Fitting a nanobody to a required for excision 1-B domain protein

The starting design is a nanobody that the model cannot place on its target with any confidence. That target is required for excision 1-B domain-containing protein isoform X2 from Oncorhynchus, possibly just one domain of it.

Target sequence: MVPTDFQTLVHRFYAVQAERVEAYRLFDEGHEAYLRTGPHYDFDHYRQLVHEITQAFCGLSKEVLEIKERLHQDFDRPDLSEHIDKLQKKEKQKLELAMISRIRCVTEELEQIPARPVAL

Starting nanobody: QVQLVESGGGLVQAGGSLRLSCAASGFSDVYLELAWYRQAPGKEREWVAAIFLDGRITKYADSVKGRFTISRDNAKNTVYLQMNSLKPEDTAVYYCYVELAFPYWGQGTQVTVSA

Predicted starting complex, target first:
């Protein structure tokens, strides 16, 4: 059998959580680097950074959903599966709030720039 | 929960106009990108237009520049795509897209441009 054993699933879950911490760190570094491009802010680069971070978090969430399903189906642990589900909802909210705060910071730095012409 | 509902699609003759709406709910009025994509039968989904941040930056695909205008009504939490001078090659399903911490897609609205 090639199935992941219980300990391996738990290690995968913690590895995913460690990767989330690293993704937050990379986002903070990129946000600070963007702020240093002022007063001629490189918004296209910032947009690409946020896109890459979004893709990374989507990938990590998919791994957690696989782990959650296997804990329920392969190890008859619906209690752990439910606990992970609740944690994932909190992690999603935490990430959204963290991104909103940083995007607002970027918006505030752009407030002194007139709105773009409608004809674009 | 984020939900995106497109409306305003339909059948129109070449040279005509349509205005698509995307009603967004379940998220704050802060976003990185709010965009329109389209997909014609047998083709890849392609980006059409985007509005960034609180509306200060807009961008358009070359194929629609000068004909399409993206705009946002923050009070209604709604994004619009005004499509003028429509051509048969604009025929596609148009999708609303939002990116914050995760990508979100609407269900799509059909636009058909007849000769």
């Amino acid at each position: 059998m090639v199935p992941t054993d219980f300990q391996t699933l738990v290690h995968r879950f913690y590895a995913v959580q460690a990767e989330r911490v690293e993704a937050y760190r990379l986002f903070d570094e990129g946000h600070e680097a963007y702020l240093r491009t002022g007063p001629h802010y490189d918004f296209d680069h910032y947009r690409q950074l946020v896109h890459e971070i979004t893709q990374a978090f989507c990938g990590l969430s998919k791994e957690v959903l696989e782990i959650k399903e296997r804990l329920h189906q392969d190890f008859d642990r619906p209690d752990l599966s439910e606990h992970i589900d609740k944690l994932q909802k909190k992690e999603k909210q935490k990430l959204e709030l963290a991104m909103i705060s940083r995007i607002r910071c970027v918006t505030e730095e752009l407030e002194q720039i007139p709105a773009r012409p409608v004809a674009l | 929960q984020v939900q995106l509902v497109e409306s305003g699609g339909g059948l129109v003759q070449a040279g005509g106009s349509l205005r698509l709406s995307c009603a967004a709910s379940g998220f704050s009025d802060v976003y990185l990108e709010l965009a329109w994509y389209r997909q014609a039968p047998g083709k890849e989904r392609e980006w059409v237009a985007a509005i960034f941040l609180d509306g200060r930056i807009t961008k358009y695909a070359d194929s629609v520049k000068g004909r399409f205008t993206i705009s946002r009504d923050n009070a209604k939490n709604t994004v619009y795509l005004q499509m003028n001078s429509l051509k048969p090659e604009d025929t596609a399903v148009y999708y609303c897209y939002v990116e914050l911490a995760f990508p979100y897609w609407g269900q799509g609205t059909q636009v058909t441009v007849s000769a």

All structures and binding effects here are computed, and only experiments could confirm them. Residues are numbered sequentially along each chain, without an antibody numbering scheme. Each round edits the reference, meaning the best design so far, and is compared with it. Edits are always to the nanobody, mostly in its binding loops, CDR1, CDR2 and CDR3.

1. Problem: What happens on changing Thr58 to Leu, swapping a small polar CDR2 residue with no known contacts for a greasier one? Solution: Predicted affinity stays about the same. The nanobody still has no reliable position on the target, and the starting design remains the reference.

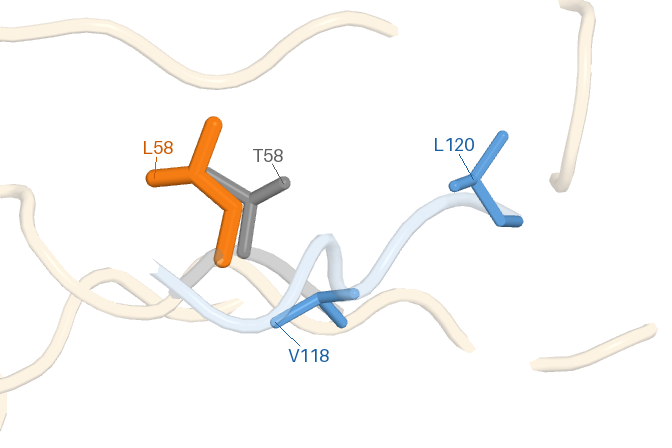
Thr58 to Leu near target Val118 and Leu120, with the old side chain gray, the new one orange and target residues blue. The close-ups each come from a single predicted structure, whose polar contacts are dashed; a bond that most other predictions lack is treated as absent in the text.

2. Problem: Glu99 in CDR3 also has no established partner. What does removing its charge do, by changing Glu99 to Leu? Solution: The design is about as likely to bind as before, by the model. Its placement stays uncertain, and the edit is dropped.

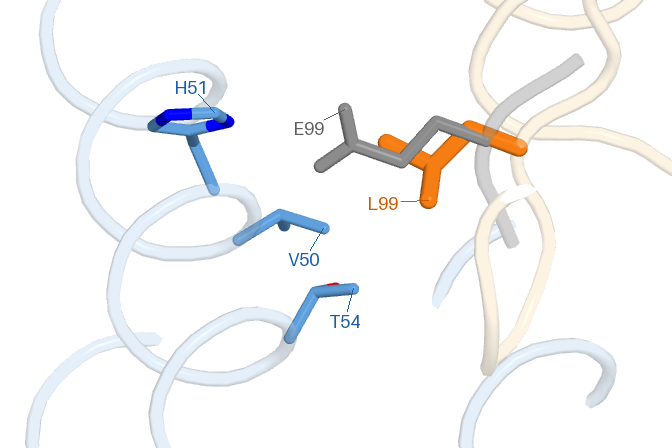
Glu99 to Leu, with target Val50, His51 and Thr54.

3. Problem: How does Leu32 to Phe fare, putting an aromatic ring at a CDR1 position with no defined contacts yet? Solution: Predicted affinity rises sharply, and this becomes the reference. The nanobody now settles against the target's helices, with Phe32 nestled among target Phe43, Tyr46, Arg47, Val50 and Ile103. A broad, rigid ring probably fills this largely hydrophobic patch better than leucine can, anchoring the whole interface.

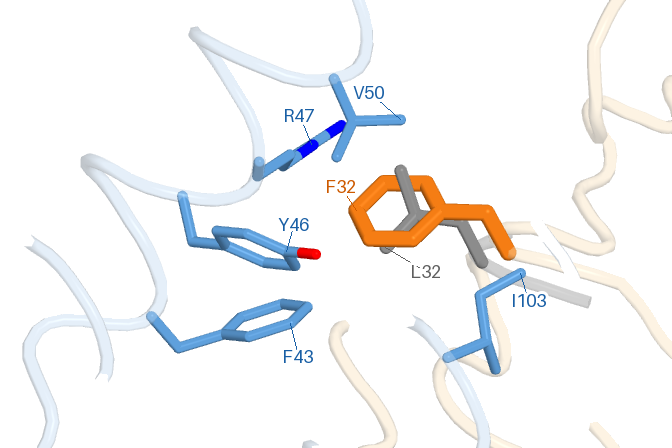
Leu32 to Phe, with target Phe43, Tyr46, Arg47, Val50 and Ile103.

4. Problem: Pro103 in CDR3 rests against target Cys58. What follows from Pro103 to Ile? Solution: Predicted affinity increases, and the edit joins Phe32 in the reference. The new isoleucine leans on target Thr54, and binder Glu99 gains a hydrogen bond to target His51, though binder Leu100 loses touch with target Met99. Removing proline's backbone constraint may let the loop lie more comfortably along the helix.

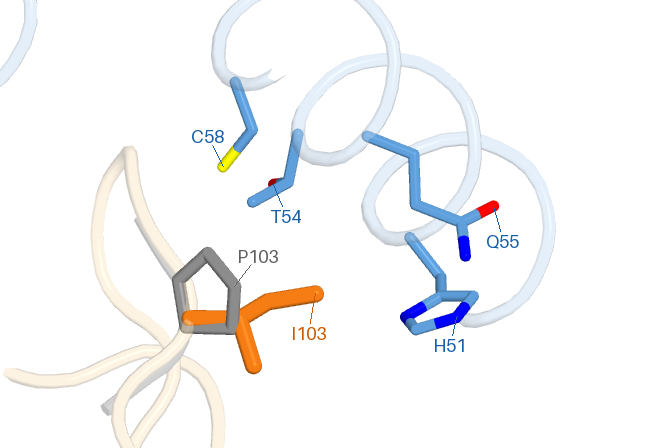
Pro103 to Ile, with target His51, Thr54, Gln55 and Cys58.

5. Problem: What about Glu33 to Trp, Tyr97 to Ser and Ile103 to Val together? In CDR1, Glu33 grazes target Arg47. Just before CDR3, Tyr97 hydrogen-bonds to target His51, while binder Ile103 meets target Thr54. Solution: Predicted affinity falls steeply, and the reference stands. The model can no longer place the nanobody reliably. Added bulk, a lost hydrogen bond or a shorter side chain could each contribute.

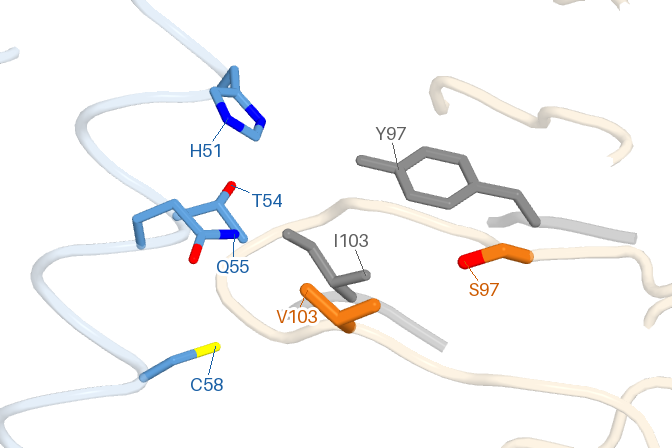
Ile103 to Val and Tyr97 to Ser, with target His51, Thr54, Gln55 and Cys58.

6. Problem: Val30 in CDR1 touches target Ile100 and Ile103. How does the much larger side chain of Val30 to Trp do? Solution: This design is less likely to bind, by the model, and is set aside. Trp30 keeps target Ile100 and reaches Arg104 but gives up Ile103. With the surrounding loops as they are, that may be a poor trade of hydrophobic contact.

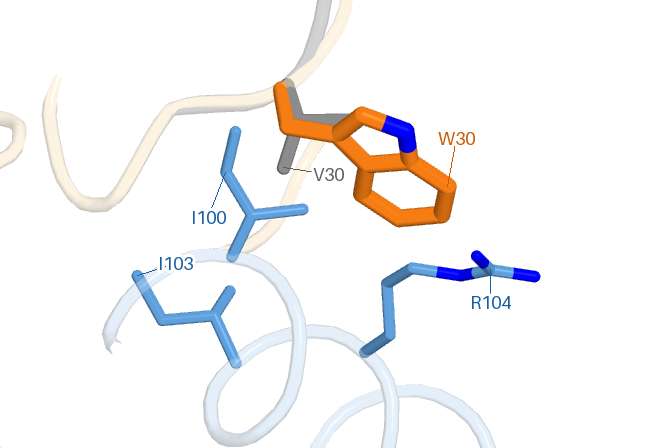
Val30 to Trp, with target Ile100, Ile103 and Arg104.

7. Problem: Ala101 in CDR3 tucks against target Leu95, Glu96 and Met99. What is the effect of Ala101 to Pro? Solution: Predicted affinity decreases sharply, so alanine stays. Pro101 keeps the same neighbours and even adds a backbone hydrogen bond to target Thr54, so the contacts do not explain the loss. Proline's ring might strain the loop or crowd a tight spot.

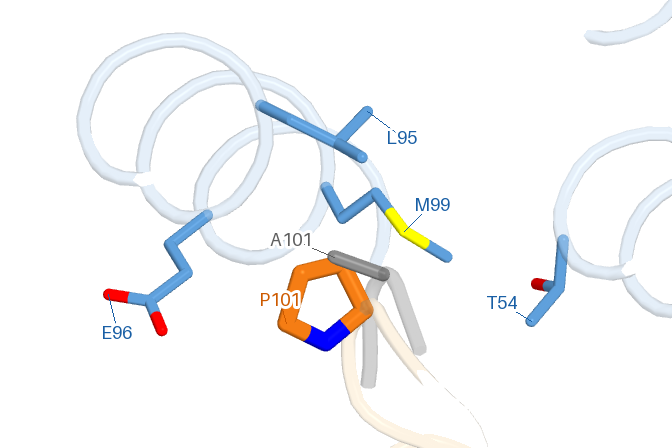
Ala101 to Pro, with target Thr54, Leu95, Glu96 and Met99.

8. Problem: What comes of Tyr31 to Arg, Leu53 to Gln and Ala101 to Leu, one in each loop? Tyr31 brushes target Ile103, Leu53 lies on target Phe43 and Val106, and Ala101 faces target Leu95, Glu96 and Met99. Solution: The combination is far less likely to bind, by the model, and is discarded. No dependable binding position survives. Polarity at 53 and bulk at 101 are plausible culprits, but the edits cannot be judged separately.

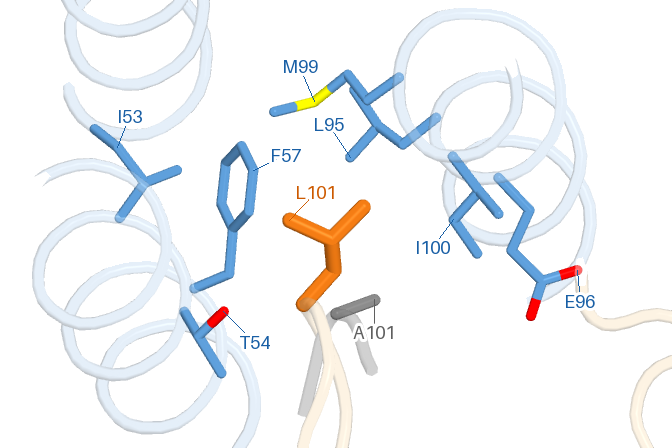
Ala101 to Leu, with target residues including Phe57, Leu95, Glu96 and Met99.

9. Problem: Binder Leu100 in CDR3 touches target Ile100. What does a positive charge do there, through Leu100 to Arg? Solution: Predicted affinity falls, and leucine is retained. Arg100 forms a salt bridge with target Glu96 and contacts target Ile100 and Ile103, but binder Glu99 loses its hydrogen bond to target His51. The new charge pair may not repay that loss and the cost of drawing arginine out of water.

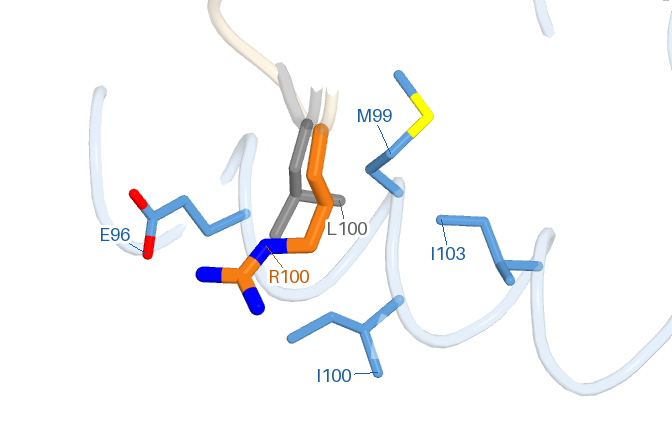
Leu100 to Arg, with target Glu96, Met99, Ile100 and Ile103.

10. Problem: How do Phe32 to Arg, Arg56 to Tyr and Phe102 to Thr work together? Phe32 fills the patch around target Phe43. Arg56 in CDR2 lies along target Leu110 and Glu111, hydrogen-bonding to the former's backbone. Phe102 in CDR3 meets target Phe57, Cys58, Lys92 and Leu95. Solution: Predicted affinity drops a long way, and none is kept. The nanobody docks differently: Tyr56 takes over Phe102's former patch, Thr102 finds no lasting partner, and Arg32 touches target Ile103 and hydrogen-bonds to its backbone. Losing both phenylalanines probably undermines the original arrangement.

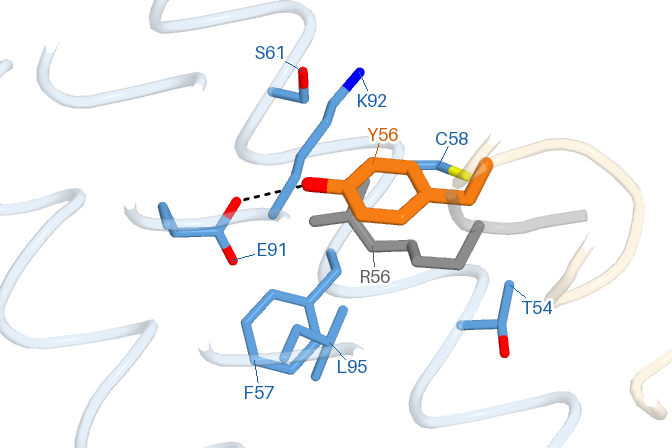
Arg56 to Tyr, with the old binder laid onto the new pose, beside target residues including Phe57, Cys58, Ser61, Lys92 and Leu95.

11. Problem: Glu33 makes only glancing contact with target Arg47. What does Glu33 to Ser do on its own? Solution: There is a large decrease in predicted affinity, so Glu33 stays. Ser33 has no regular partner, and CDR1 shifts its contacts. Binder Asp29 gains target Ile100 and binder Tyr31 gains target Arg104 and Thr107, but Val30 leaves both target isoleucines and Phe32 loses target Phe43. Glutamate may help position the loop, perhaps through attraction to Arg47.

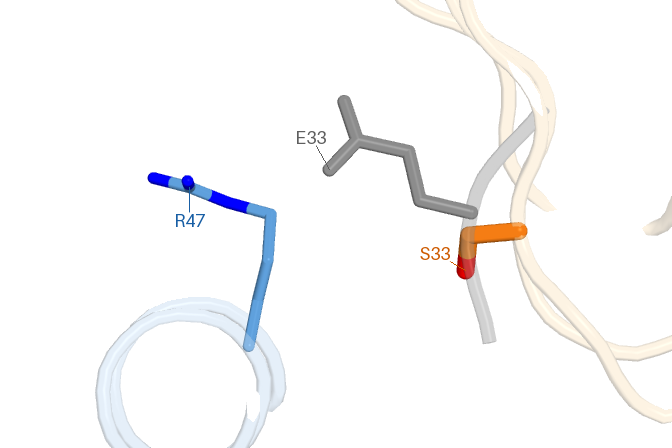
Glu33 to Ser, with target Arg47.

12. Problem: What results from Asp54 to Ala, Ile57 to Thr and Glu99 to Asp? In CDR2, Asp54 has no consistent contact and Ile57 rests on target Phe43 and Leu110. Glu99 hydrogen-bonds to target His51 and Thr54. Solution: Binding becomes much less likely, by the model, and the reference is unchanged. The docking turns uncertain. Threonine is less hydrophobic and aspartate has less reach, but no single edit can be blamed.

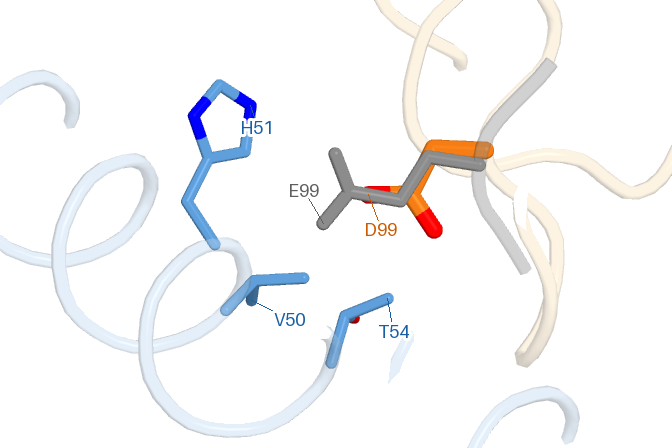
Glu99 to Asp, with target Val50, His51 and Thr54.

13. Problem: How does CDR2 respond to Phe52 to Leu, Leu53 to Thr and Ile57 to Val? All the old residues touch target Phe43, with Phe52 also meeting target Arg47, Leu53 meeting Val106 and Ile57 meeting Leu110. Solution: Predicted affinity decreases, and the edits are left behind. Leu52 keeps its partners and Thr53 touches target Phe43 and Ile103, but Val57 loses steady contact and binder Lys59 leaves Phe43. Together, the smaller side chains probably cover this surface less well.

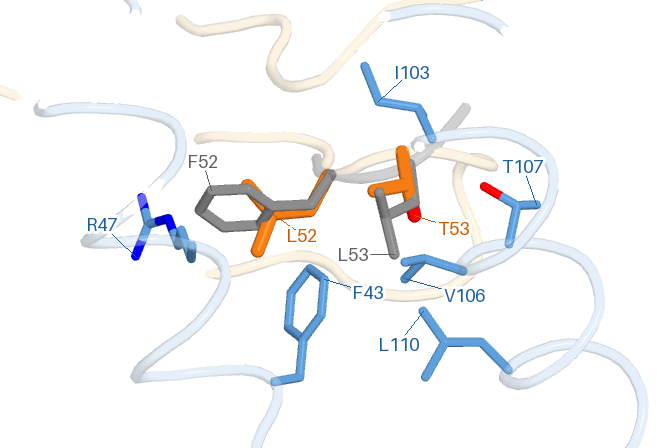
Leu53 to Thr and Phe52 to Leu, with target Phe43, Arg47, Ile103, Val106, Thr107 and Leu110.

14. Problem: What does Leu53 to Lys alone do where leucine meets target Phe43 and Val106? Solution: Predicted affinity falls heavily, so Leu53 remains. Lys53 touches target Thr107 instead. Binder Asp29 gains a salt bridge to target Arg104 and Ala101 reaches target Phe57, but binder Arg56, Lys59 and Glu99 each lose an interaction. This greasy surface appears to suit charge poorly, consistent with the earlier designs that made position 53 polar.

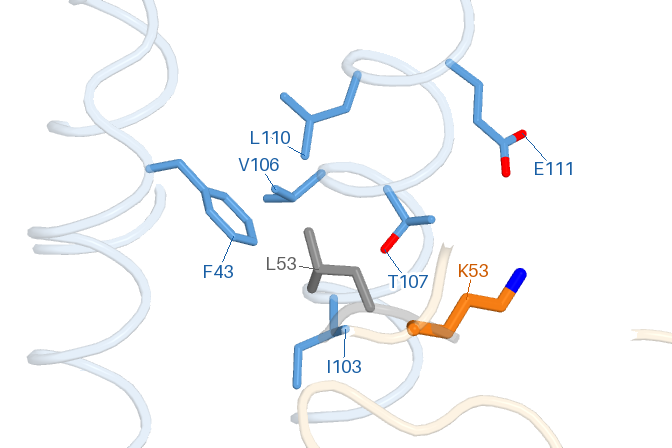
Leu53 to Lys, with target Phe43, Ile103, Val106, Thr107, Leu110 and Glu111.

15. Problem: Arg56 runs along target Leu110 and Glu111 and hydrogen-bonds to the Leu110 backbone. What changes with Arg56 to Met? Solution: Predicted affinity is essentially level, and the reference keeps arginine. Met56 lacks the hydrogen bond but touches target Thr107, Leu110 and Glu111. A long, flexible side chain seems to serve here with or without a charge.

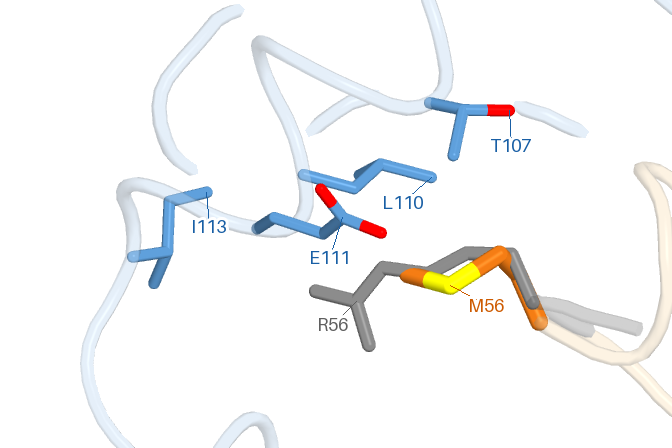
Arg56 to Met, with target Thr107, Leu110, Glu111 and Ile113.

16. Problem: What about Phe32 to Leu, Leu100 to Phe and Ala101 to Pro? Phe32 occupies the patch around target Phe43, Leu100 touches target Ile100, and Ala101 sits by target Leu95, Glu96 and Met99. Solution: The design is far less likely to bind, by the model, and is not kept. It has no settled position. Leu32 and Pro101 each ranked well below their alternatives in single edits, so little can be concluded about Phe100.

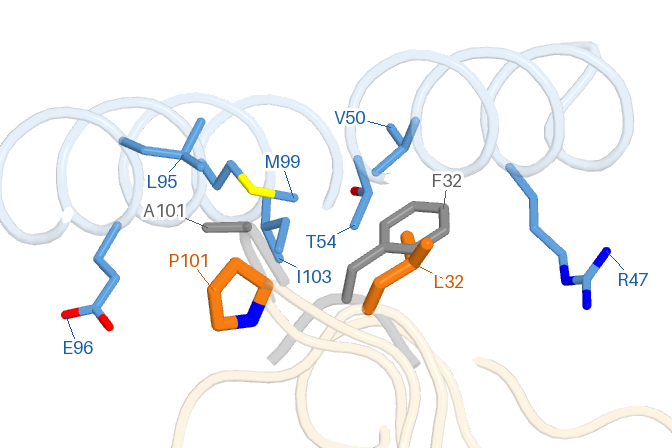
Phe32 to Leu and Ala101 to Pro, with target residues including Arg47, Val50, Leu95, Glu96 and Ile103.

17. Problem: Phe32 contacts target Phe43, Tyr46, Arg47, Val50 and Ile103. What does one added hydroxyl do, in Phe32 to Tyr? Solution: Predicted affinity decreases, and phenylalanine stays. Tyr32 retains only target Val50 and Ile103, and binder Glu99 loses its hydrogen bond to target His51. The patch probably lacks room or a partner for the hydroxyl.

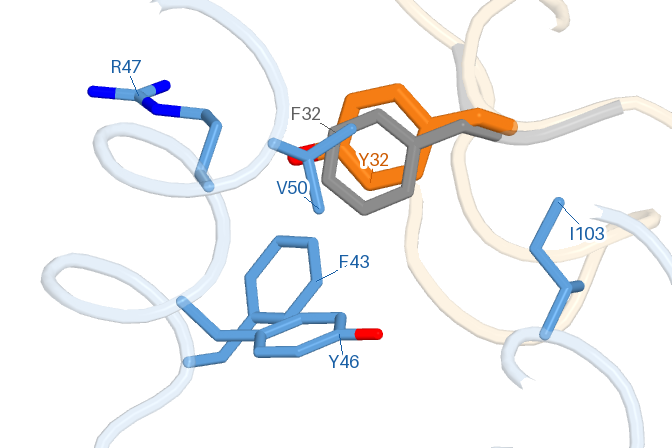
Phe32 to Tyr, with target Phe43, Tyr46, Arg47, Val50 and Ile103.

18. Problem: How do Val30 to Trp, Leu34 to Met and Phe52 to Tyr combine? Val30 touches target Ile100 and Ile103, Leu34 in CDR1 has no regular target contact, and Phe52 lies against target Phe43 and Arg47. Solution: Predicted affinity rises greatly, and all are carried into the reference. Trp30 now meets target Ile103 and Arg104, Tyr52 keeps the old partners, and Met34 still makes no lasting contact. Binder Phe27 reaches target Gln93, Ser28 hydrogen-bonds to target Glu96, and Asp54 forms a salt bridge with target Arg104. Lost are binder Leu53's contact with target Val106, Arg56's with target Leu110 and Glu99's hydrogen bond to target Thr54. Since Trp30 alone lowered predicted affinity, the gain needs at least one of the other edits, perhaps to reseat the loops.

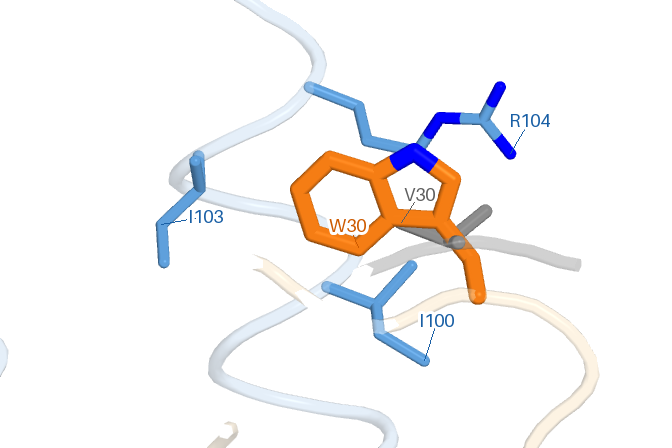
Val30 to Trp, with target Ile100, Ile103 and Arg104.

The best design overall comes from round 18. It carries Trp30, Phe32, Met34, Tyr52 and Ile103, has a confidently modelled interface, and is far more likely to bind than the start, by the model.

Final nanobody: QVQLVESGGGLVQAGGSLRLSCAASGFSDWYFEMAWYRQAPGKEREWVAAIYLDGRITKYADSVKGRFTISRDNAKNTVYLQMNSLKPEDTAVYYCYVELAFIYWGQGTQVTVSA

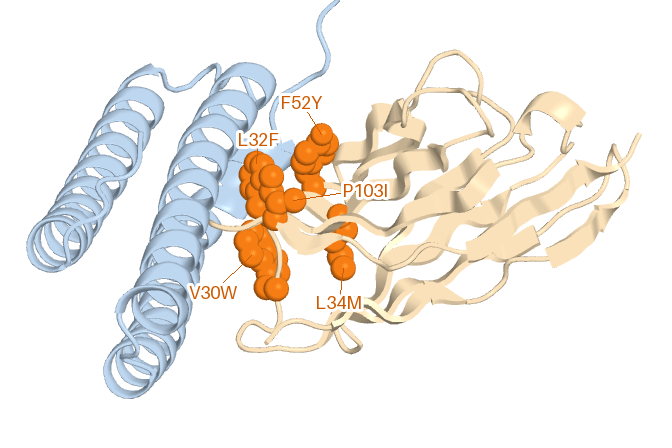
The final complex, with the target pale blue, the binder pale orange and side chains that differ from the start as orange spheres.

So what does this target want? The predictions favor hydrophobic coverage of its helices, anchored by phenylalanine at binder position 32 among target Phe43, Tyr46, Arg47, Val50 and Ile103. In CDR2, they favor an aromatic residue at 52 and greasy Leu53 and Ile57 around target Phe43. In CDR3, they favor Leu100 against target Ile100, a small Ala101 and aromatic Phe102 by target Phe57 and Leu95, and Ile103 against target Thr54 and Cys58.

Polar contacts complete the modelled interface: binder Glu99 with target His51, Ser28 and Tyr104 with target Glu96, Asp54 with target Arg104, Lys59 with target Asp44, and the CDR2 backbone with target Glu111. Position 56 accepts arginine or methionine, while Trp30 is favored only in the design that also has Met34 and Tyr52.

The predictions argue against leucine or tyrosine at binder position 32, positive charge at 53 or 100, proline at 101 or 103, and trimming Glu33 to serine, however slight its contact looks.